# Editing a minibinder against an AbiEii/AbiGii family nucleotidyl transferase

The target was a nucleotidyl transferase of the AbiEii/AbiGii toxin family from Candidatus Saccharibacteria, possibly a single domain of it. All structures and changes in binding reported here were computed, not measured.

Target sequence: MLLSRQPNRHAEYLIINEKIKTMNKEEVIKRLGELNFPKDEYYVLSGASLVLRGIREKCSDIDLCISEELFDKVRDRLGMTPDKINTCNFYHLSDSLEIVVDKKSRFNMNKGDDFNLKDLKTILAFKESRNLPKDQQDIINIKNYLRK

Starting design: MSEDEEEDEEIELLFKWAKQAQKILASGSPSSAKALKKLLKEMSELINKIEEKFGPNDEPAEFKRFVKEIEEQFVKRLEKSKKQ

The predicted pose of the binder on its target:
């Protein structure tokens, strides 16, 4: 809070020191199980997909891509209304869950026994192109994982 | 050219432009501000074209997040330079 120029207000004195809640692999699996989605109708993106692969220990949210067929089945139950769509085209359903709908089912994913996950080489390419400080450990870990 | 090949080419261009945007941001030069704004605008326009033609999915959505992140970091850099 900068104190340089305004009469002070109650909200301006509050320091919100909230840590983003994080989920380990077991917690991610539990959250996905609670959704009860058919396995072949969605896949897990980015950070949560890396947690499920064991590449990363924790993530703060779960991002999913779902088919139009799944969207039609769950939209009322999950309250997926147009006002929930953010400027990036994800439906924001909670602090830890965002969903994008792929109406043409162009899924670019790696199939797995329990979960389908965004194609790992594509995640790597995106992180290498973006190359932010927050991506550096993920890039290293993904490359090490792919060497095995 | 099939639609899948056309979409792949446009996504590849977004990857190329993302690398370029990151390099401009990392340079830290105030003189690069116009170049960065122009590039992010072109990226946003291409992302919108991809969504209009092929429909939404995860990759255009992730590039939109990227554009927002670069814009936010650029604003923070400008605020730091004003305080020096």
């Amino acid at each position: 809070m900068l104190l340089s120029r305004q009469p002070n207000r109650h909200a301006e004195y509050l320091i919100i020191n909230e840590k983003i809640k994080t989920m380990n692999k077991e917690e991610v699996i539990k959250r996905l199980g609670e959704l009860n989605f058919p396995k072949d109708e969605y896949y897990v993106l980015s950070g949560a997909s890396l947690v499920l692969r064991g590449i990363r220990e924790k993530c703060s949210d779960i991002d999913l891509c779902i088919s139009e067929e799944l969207f039609d089945k769950v939209r009322d139950r999950l309250g997926m209304t147009p006002d929930k769509i953010n400027t990036c085209n994800f439906y924001h359903l909670s602090d830890s869950l965002e969903i994008v709908v792929d109406k043409k089912s162009r899924f670019n994913m790696n199939k797995g026994d329990d979960f389908n996950l965004k194609d790992l080489k594509t995640i790597l390419a995106f992180k290498e192109s973006r190359n932010l400080p927050k991506d550096q450990q993920d890039i290293i870990n993904i490359k090490n994982y792919l060497r095995k | 050219m099939s639609e899948d090949e056309e979409e792949d080419e446009e996504i590849e261009l977004l990857f190329k432009w993302a690398k370029q945007a990151q390099k401009i941001l990392a340079s830290g030069s105030p003189s690069s501000a116009k170049a960065l704004k122009k590039l992010l605008k072109e990226m946003s326009e291409l992302i919108n074209k991809i969504e209009e033609k092929f429909g939404p999915n995860d990759e255009p959505a992730e590039f939109k997040r990227f554009v927002k992140e670069i814009e936010e970091q650029f604003v923070k850099r400008l605020e730091k330079s004003k305080k020096q």

The 84-residue binder sat mainly on its third helix. From there, Asp58 and Glu59 paired with the target's Lys118, Arg65 with its Asp63 and Glu98, and Glu69 with its Arg130 and Lys134. The binder's Phe15, Phe63 and Phe66 gathered around the target's Phe126. The end of the binder's second helix and the following loop met the target's Asn89, Asp102 and Arg106.

Each round edited the parent sequence, the best design up to that point, and was compared with it.

## Round 1: A18K

Ala18, in the binder's first helix, only grazed the target's Ser129. Annotation for A18K: predicted to be strongly affinity-reducing. No reliable pose emerged. Lysine may have been too long for the gap, and its charge would have faced the target's Lys127 and Arg130.

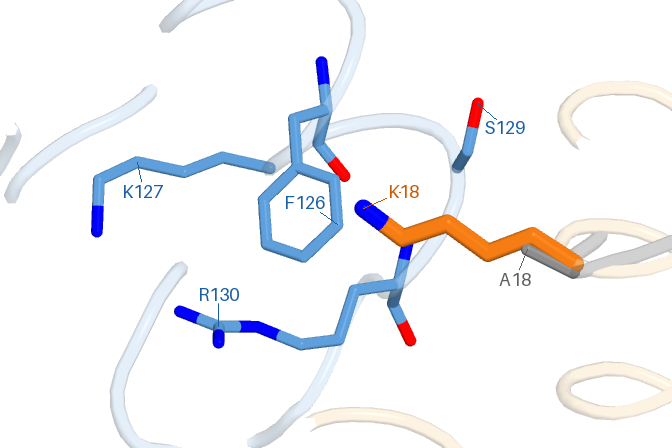
A18K laid onto the parent's pose near Phe126, Lys127, Ser129 and Arg130, with the old side chain gray, the new one orange and target residues blue. In every panel, a dashed line is a polar contact in that particular model; only those that persist from model to model count as bonds in the text.

## Round 2: E51L

Glu51, in the binder's second helix, hydrogen-bonded to the target's Asn89. The predicted outcome of E51L was a large loss of affinity. The variant could not be placed with confidence. A leucine side chain cannot hydrogen-bond, so the polar link probably mattered.

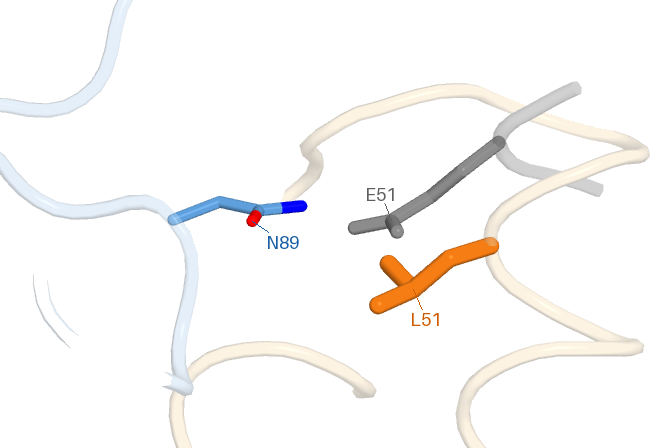
E51L beside the target's Asn89.

## Round 3: F54L

The binder's Phe54 hydrogen-bonded through its backbone to the target's Arg106. Modelling F54L suggested much poorer binding, with no dependable pose. Leucine has the same backbone, so that bond does not explain the result. The ring may have supported the end of the second helix.

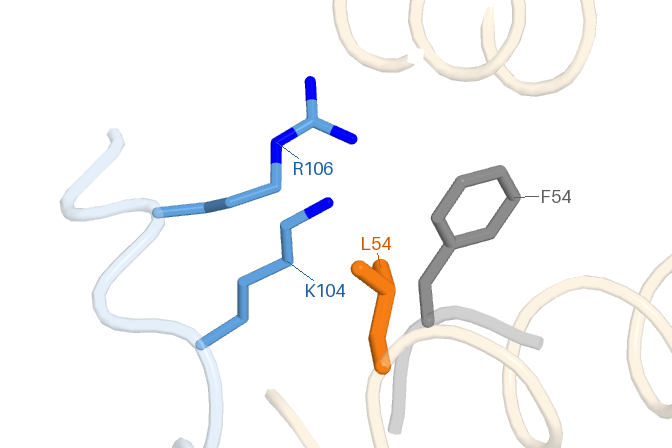
F54L near the target's Lys104 and Arg106.

## Round 4: D58K

Asp58, in the binder's third helix, hydrogen-bonded to the target's Tyr43, formed a salt bridge with Lys118, and rested against both along with Leu45 and Cys65. D58K yielded a binder expected to grip far less firmly than the parent. Its position was left uncertain. Reversing the charge presumably turned attraction to the target's Lys118 into repulsion.

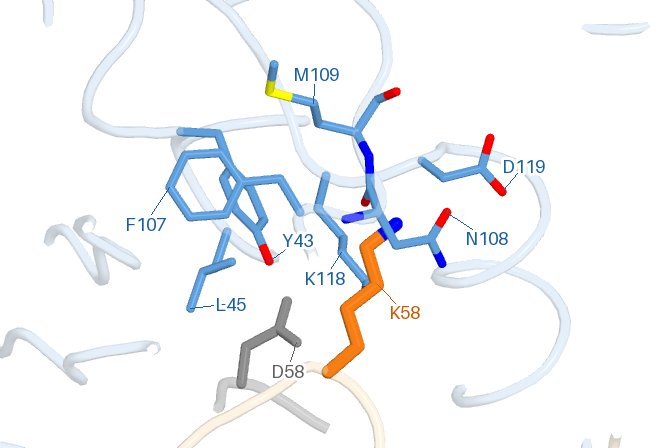
D58K laid onto the parent's pose among the target's Tyr43, Leu45, Asn108 and Lys118.

## Round 5: A61Y

Ala61, in the binder's third helix, lay against the target's Phe90. The A61Y variant was predicted to be a much worse binder than the parent. No convincing complex formed in the model. A tyrosine ring probably could not fit where a methyl group had already reached the target.

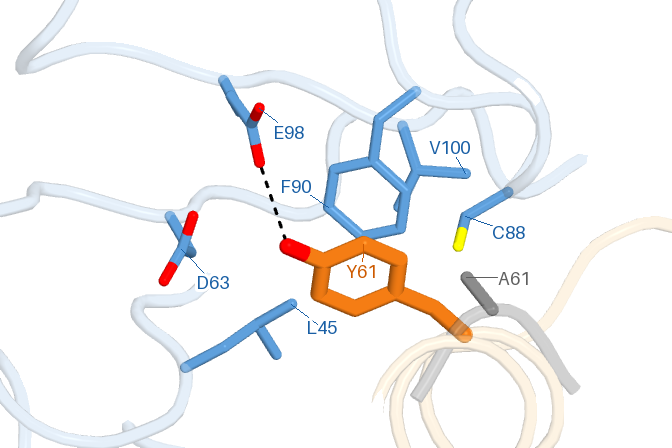
A61Y near the target's Leu45, Cys88, Phe90 and Val100.

## Round 6: F15L

Phe15, in the binder's first helix, touched the target's Ala125 and Phe126. Annotation for F15L: roughly affinity-neutral in the prediction. Leucine kept both contacts and added Ser129, while the binder's Gln22 lost its hydrogen bond to the backbone of the target's Asn131. A nonpolar side chain seemed sufficient here, even without a ring. The parent kept Phe15.

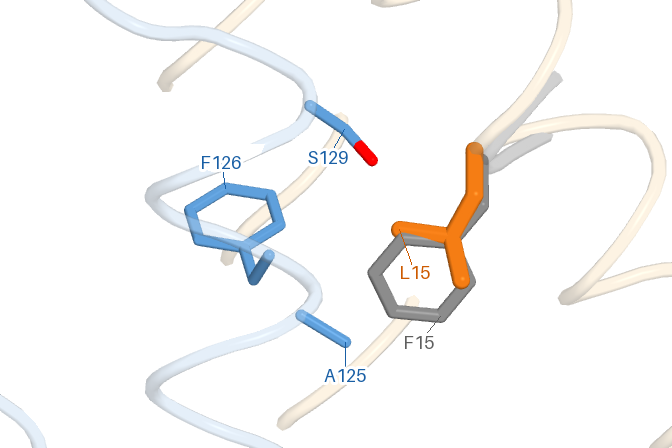
F15L with the target's Ala125, Phe126 and Ser129.

## Round 7: F63Y

Phe63, in the binder's third helix, leaned on the target's Phe126. The predicted outcome of F63Y was a steep loss of affinity. Tyrosine kept that contact, but the binder's Phe15 lost the target's Phe126, Asp58 stopped packing against Lys118, and Glu59 lost its hydrogen bond to Asn108. The added hydroxyl may have unsettled a closely fitted nonpolar cluster.

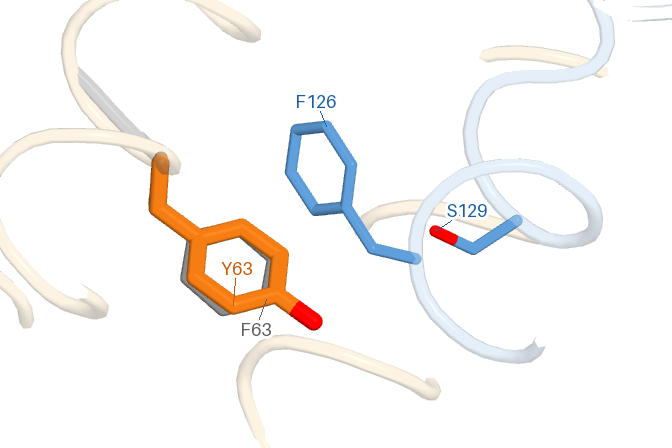
F63Y beside the target's Phe126 and Ser129.

## Round 8: G55Q

Gly55, in the binder's loop, made a backbone hydrogen bond to the target's Arg106. Modelling G55Q suggested poorer binding. Glutamine lay against the target's Lys104 instead. New salt bridges, from the binder's Asp4 and Glu7 to Lys104 and from its Asp8 to Arg106, did not compensate. The loop may have needed a backbone shape that glycine adopts most easily.

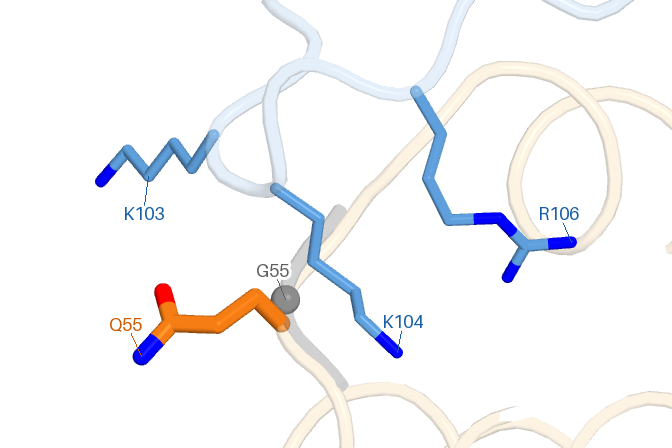
G55Q near the target's Lys103, Lys104 and Arg106.

## Round 9: F63I

The binder's Phe63 still rested on the target's Phe126. F63I yielded a binder whose computed grip was far weaker than the parent's. Isoleucine made no lasting target contact, and the pose moved. The binder's Gln22 lost its bond to the target's Asn131, Asp58 its packing with Lys118, and Glu62 its contact with Phe126. Taken with F63Y, this suggested a site suited to phenylalanine's particular size and shape.

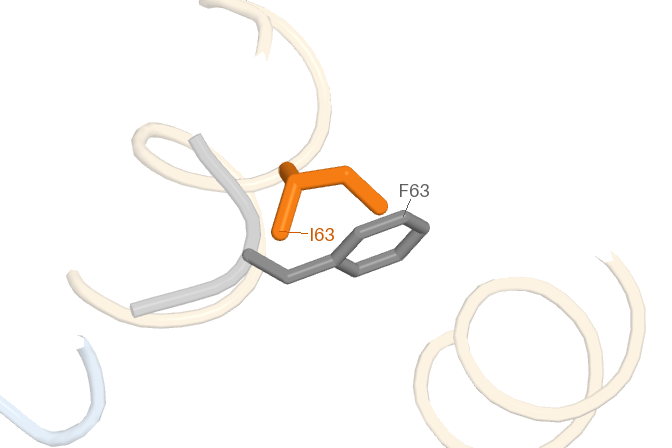
F63I with the old binder laid onto the new pose and no target residue close enough to be drawn.

## Round 10: F54T

The binder's Phe54 contributed its backbone hydrogen bond to the target's Arg106. The F54T variant was expected to be a much worse binder than the parent. Threonine only brushed the target's Lys104. The binder's Gln22 lost its bond to Asn131, and its Glu59 lost the salt bridge to Lys118. With two smaller replacements faring badly, a structural role for the ring looked more likely.

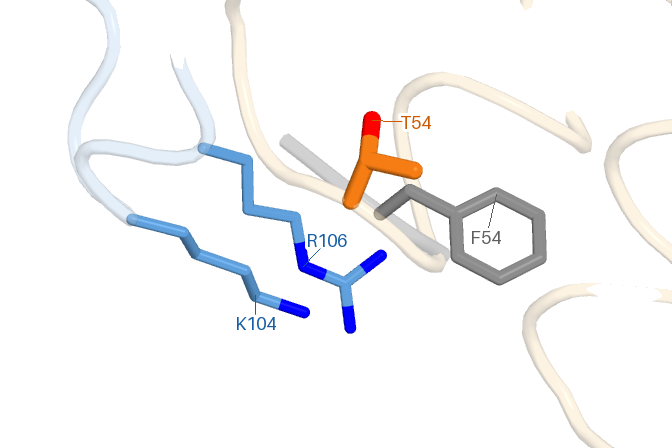
F54T near the target's Lys104 and Arg106.

## Round 11: K64M

Lys64, in the binder's third helix, lay along the target's Cys88. Annotation for K64M: sharply affinity-reducing, as computed. No trustworthy pose was found. Methionine could plausibly have made similar contact, so the packing did not explain why removing the charged tip cost so much.

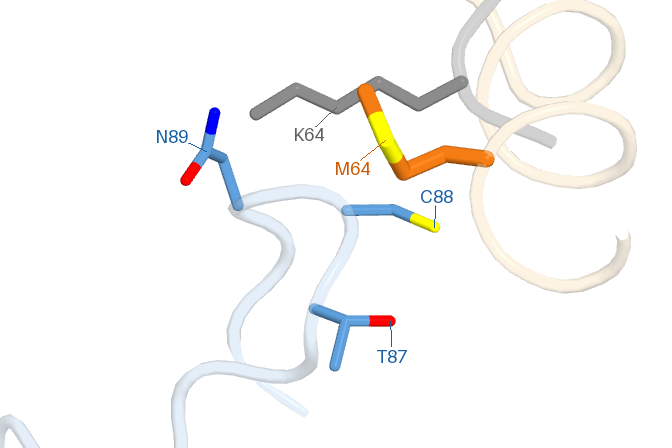
K64M beside the target's Thr87, Cys88 and Asn89.

## Round 12: Q22Y/K37L/P56L

The binder's Gln22 touched the target's Arg130 and Asn131 and hydrogen-bonded to the latter's backbone. Lys37, in the binder's second helix, had no stable target contact, and its loop residue Pro56 bonded through the backbone to the target's Arg106. The predicted outcome of Q22Y/K37L/P56L was a gain of affinity, and all three edits were carried forward.

Tyr22 kept glutamine's contacts, and Leu37 stayed off the target. Leu56 settled against the target's Asn89 and Lys103 and made a backbone-to-backbone hydrogen bond with Lys103. The binder's Glu7 gained a salt bridge to the target's Lys104, which its Asn57 now also touched. Replacing proline frees a backbone NH and may have helped the two loops pair, but no edit was tested alone.

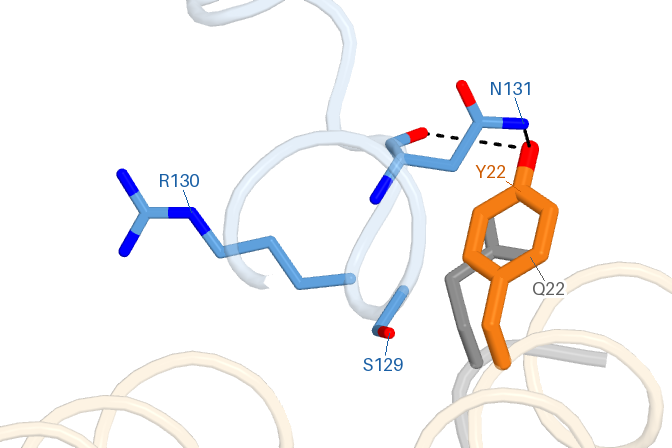
Q22Y with the target's Ser129, Arg130 and Asn131.

## Round 13: A61I

The binder's Ala61 still sat against the target's Phe90. Modelling A61I suggested far poorer binding, and the variant had no well-defined pose. Isoleucine is smaller than tyrosine and fully nonpolar, yet it too fared badly, which pointed to a lack of room.

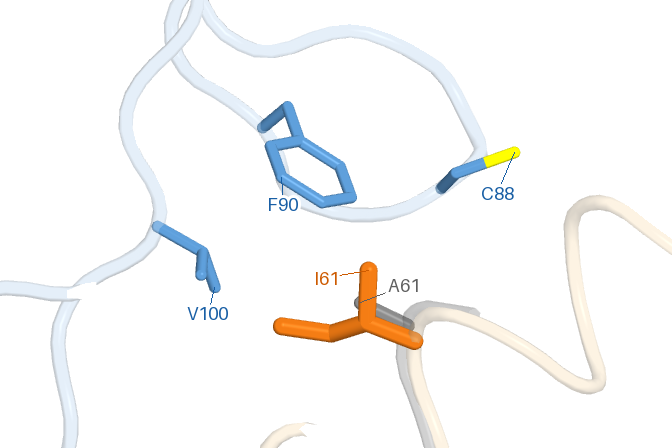
A61I laid onto the parent's pose near the target's Cys88, Phe90 and Val100.

## Round 14: F15Y/L56Y/E62W

In the parent, Phe15 touched the target's Ala125, Phe126 and Ser129. The binder's Leu56 met Asn89 and Lys103, and its Glu62 hydrogen-bonded to Ser46 and touched Phe126. F15Y/L56Y/E62W yielded a binder predicted to hold on far less firmly.

Both tyrosines kept their predecessors' contacts. Trp62 packed against the target's Ser46 and Phe126 without the hydrogen bond, and the binder's Glu59 no longer packed against Lys118. Crowding or the lost acidic group may have been responsible, though the three edits could not be separated.

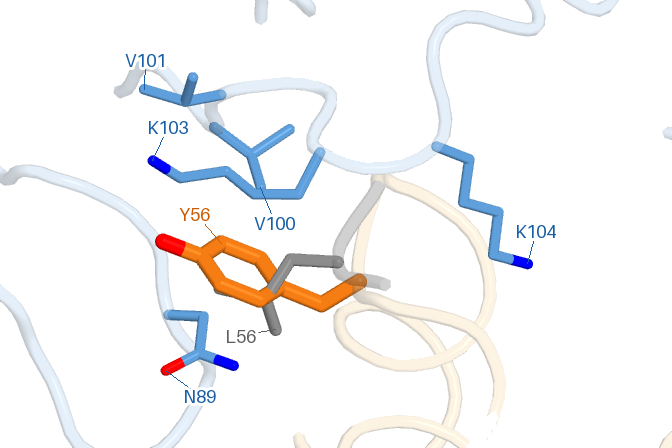
L56Y near the target's Asn89, Val100, Lys103 and Lys104.

## Round 15: A18T

The binder's Ala18 made only glancing contact with the target's Ser129. The A18T variant was predicted to be a better binder and became the parent sequence. Threonine now packed against Ser129, although the binder's Glu7 lost its salt bridge to the target's Arg106 and its Lys68 lost a hydrogen bond to Thr87. A small, uncharged extension apparently filled a gap that had not accepted lysine.

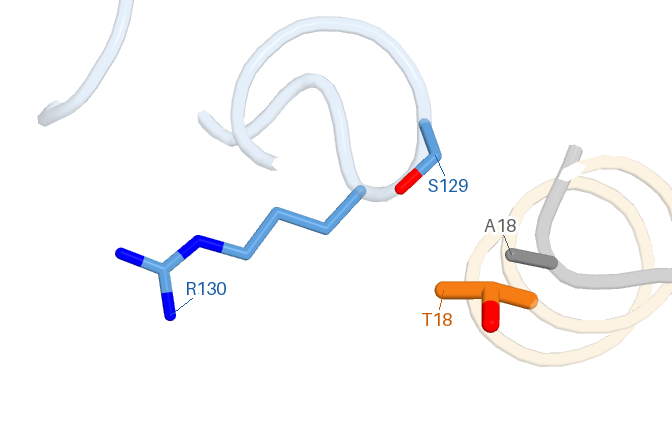
A18T beside the target's Ser129 and Arg130.

## Round 16: Y22F/N57S/D58A

The binder's Tyr22 now lay on the target's Arg130 and Leu132, and its Asn57 on Asp102 and Lys104. Its Asp58 still bonded to Tyr43 and Lys118 and touched Leu45 and Cys65. Annotation for Y22F/N57S/D58A: predicted to be affinity-reducing.

Phe22 added the target's Asn131, Ser57 kept only Lys104, and Ala58 kept only Leu45 and Cys65. The binder's Glu62 gained packing and a salt bridge with the target's Lys118, while Glu59 lost its packing there. Removing aspartate's polar bonds was a plausible cause, consistent with D58K, but the other edits may have contributed.

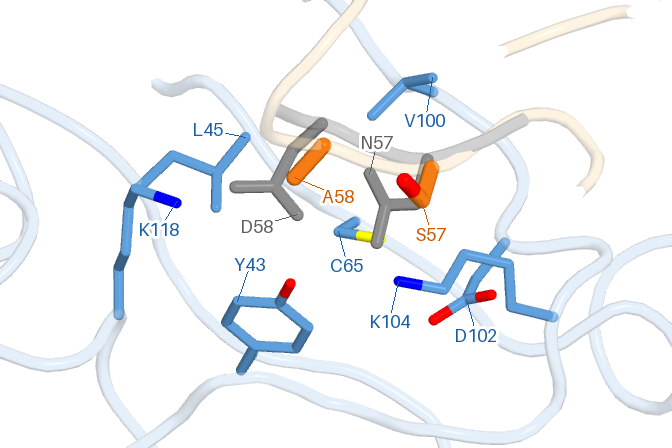
D58A and N57S among the target's Tyr43, Leu45, Cys65, Asp102, Lys104 and Lys118.

## Round 17: E59D

Glu59, in the binder's third helix, hydrogen-bonded to the target's Asn108, formed a salt bridge with Lys118, and packed against Lys118 and Phe126. The predicted outcome of E59D was a large loss of affinity. Only the salt bridge survived. Aspartate has the same charge but is one methylene shorter, so reach was probably what it lacked.

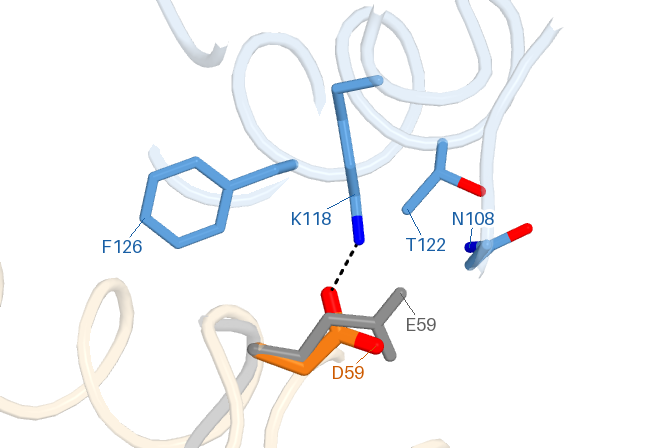
E59D near the target's Asn108, Lys118, Thr122 and Phe126.

## Round 18: F66Y

Phe66, in the binder's third helix, rested against the target's Phe126 and Arg130. Modelling F66Y suggested better binding, and the edit was kept. Tyrosine preserved both contacts and added a hydrogen bond to the backbone of the target's Phe126. The hydroxyl likely helped because it found a partner, whereas none appeared on the target for F63Y.

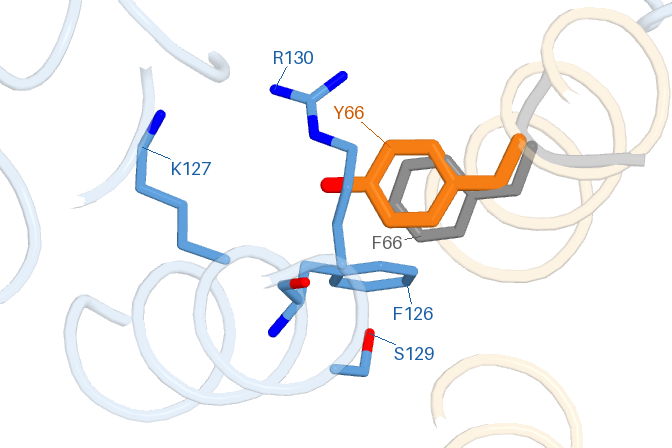
F66Y with the target's Phe126, Lys127, Ser129 and Arg130.

## The final design

The best design overall carried A18T/Q22Y/K37L/P56L/F66Y. It was predicted to bind far better than the starting design, with a confidently modelled interface.

Final sequence: MSEDEEEDEEIELLFKWTKQAYKILASGSPSSAKALLKLLKEMSELINKIEEKFGLNDEPAEFKRYVKEIEEQFVKRLEKSKKQ

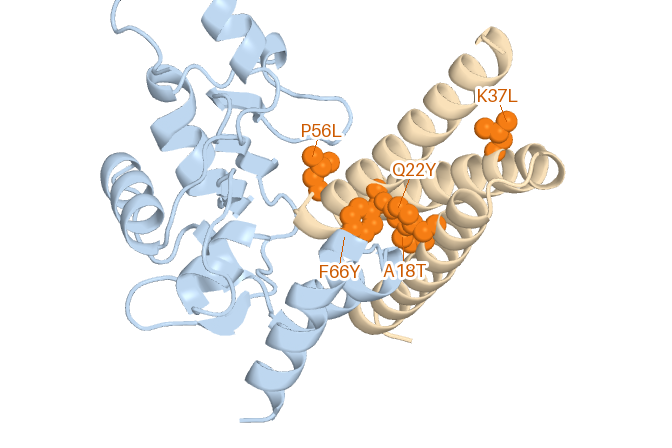
The final complex, with the target pale blue, the binder pale orange and the side chains that differ from the start as orange spheres.

## What this target wants from a binder

The predictions favored a third helix anchored by Asp58 and Glu59 at the target's Lys118, with glutamate's full length at 59 to reach Asn108. Next to these, the binder needed a small residue at 61 against the target's Phe90, and did best with Lys64 along Cys88. The binder's Arg65 and Glu69 kept their salt bridges in the final model but were never varied.

Around the target's Phe126 and Ser129, the models preferred phenylalanine at binder position 63, tyrosine at 66 and threonine at 18, and accepted phenylalanine or leucine at 15. Near the binder's loop they favored Glu51 for its bond to the target's Asn89, along with Phe54 and Gly55. The binder's Tyr22, Leu37 and Leu56 were supported only as a set.

The predictions argued against lysine at binder position 18 or 58, bulk at 61, a shorter acid at 59, nonpolar replacements at 51 or 64, and smaller side chains at 54. A simple hydroxyl addition was favored at 66, where it met a backbone partner, and strongly disfavored at 63.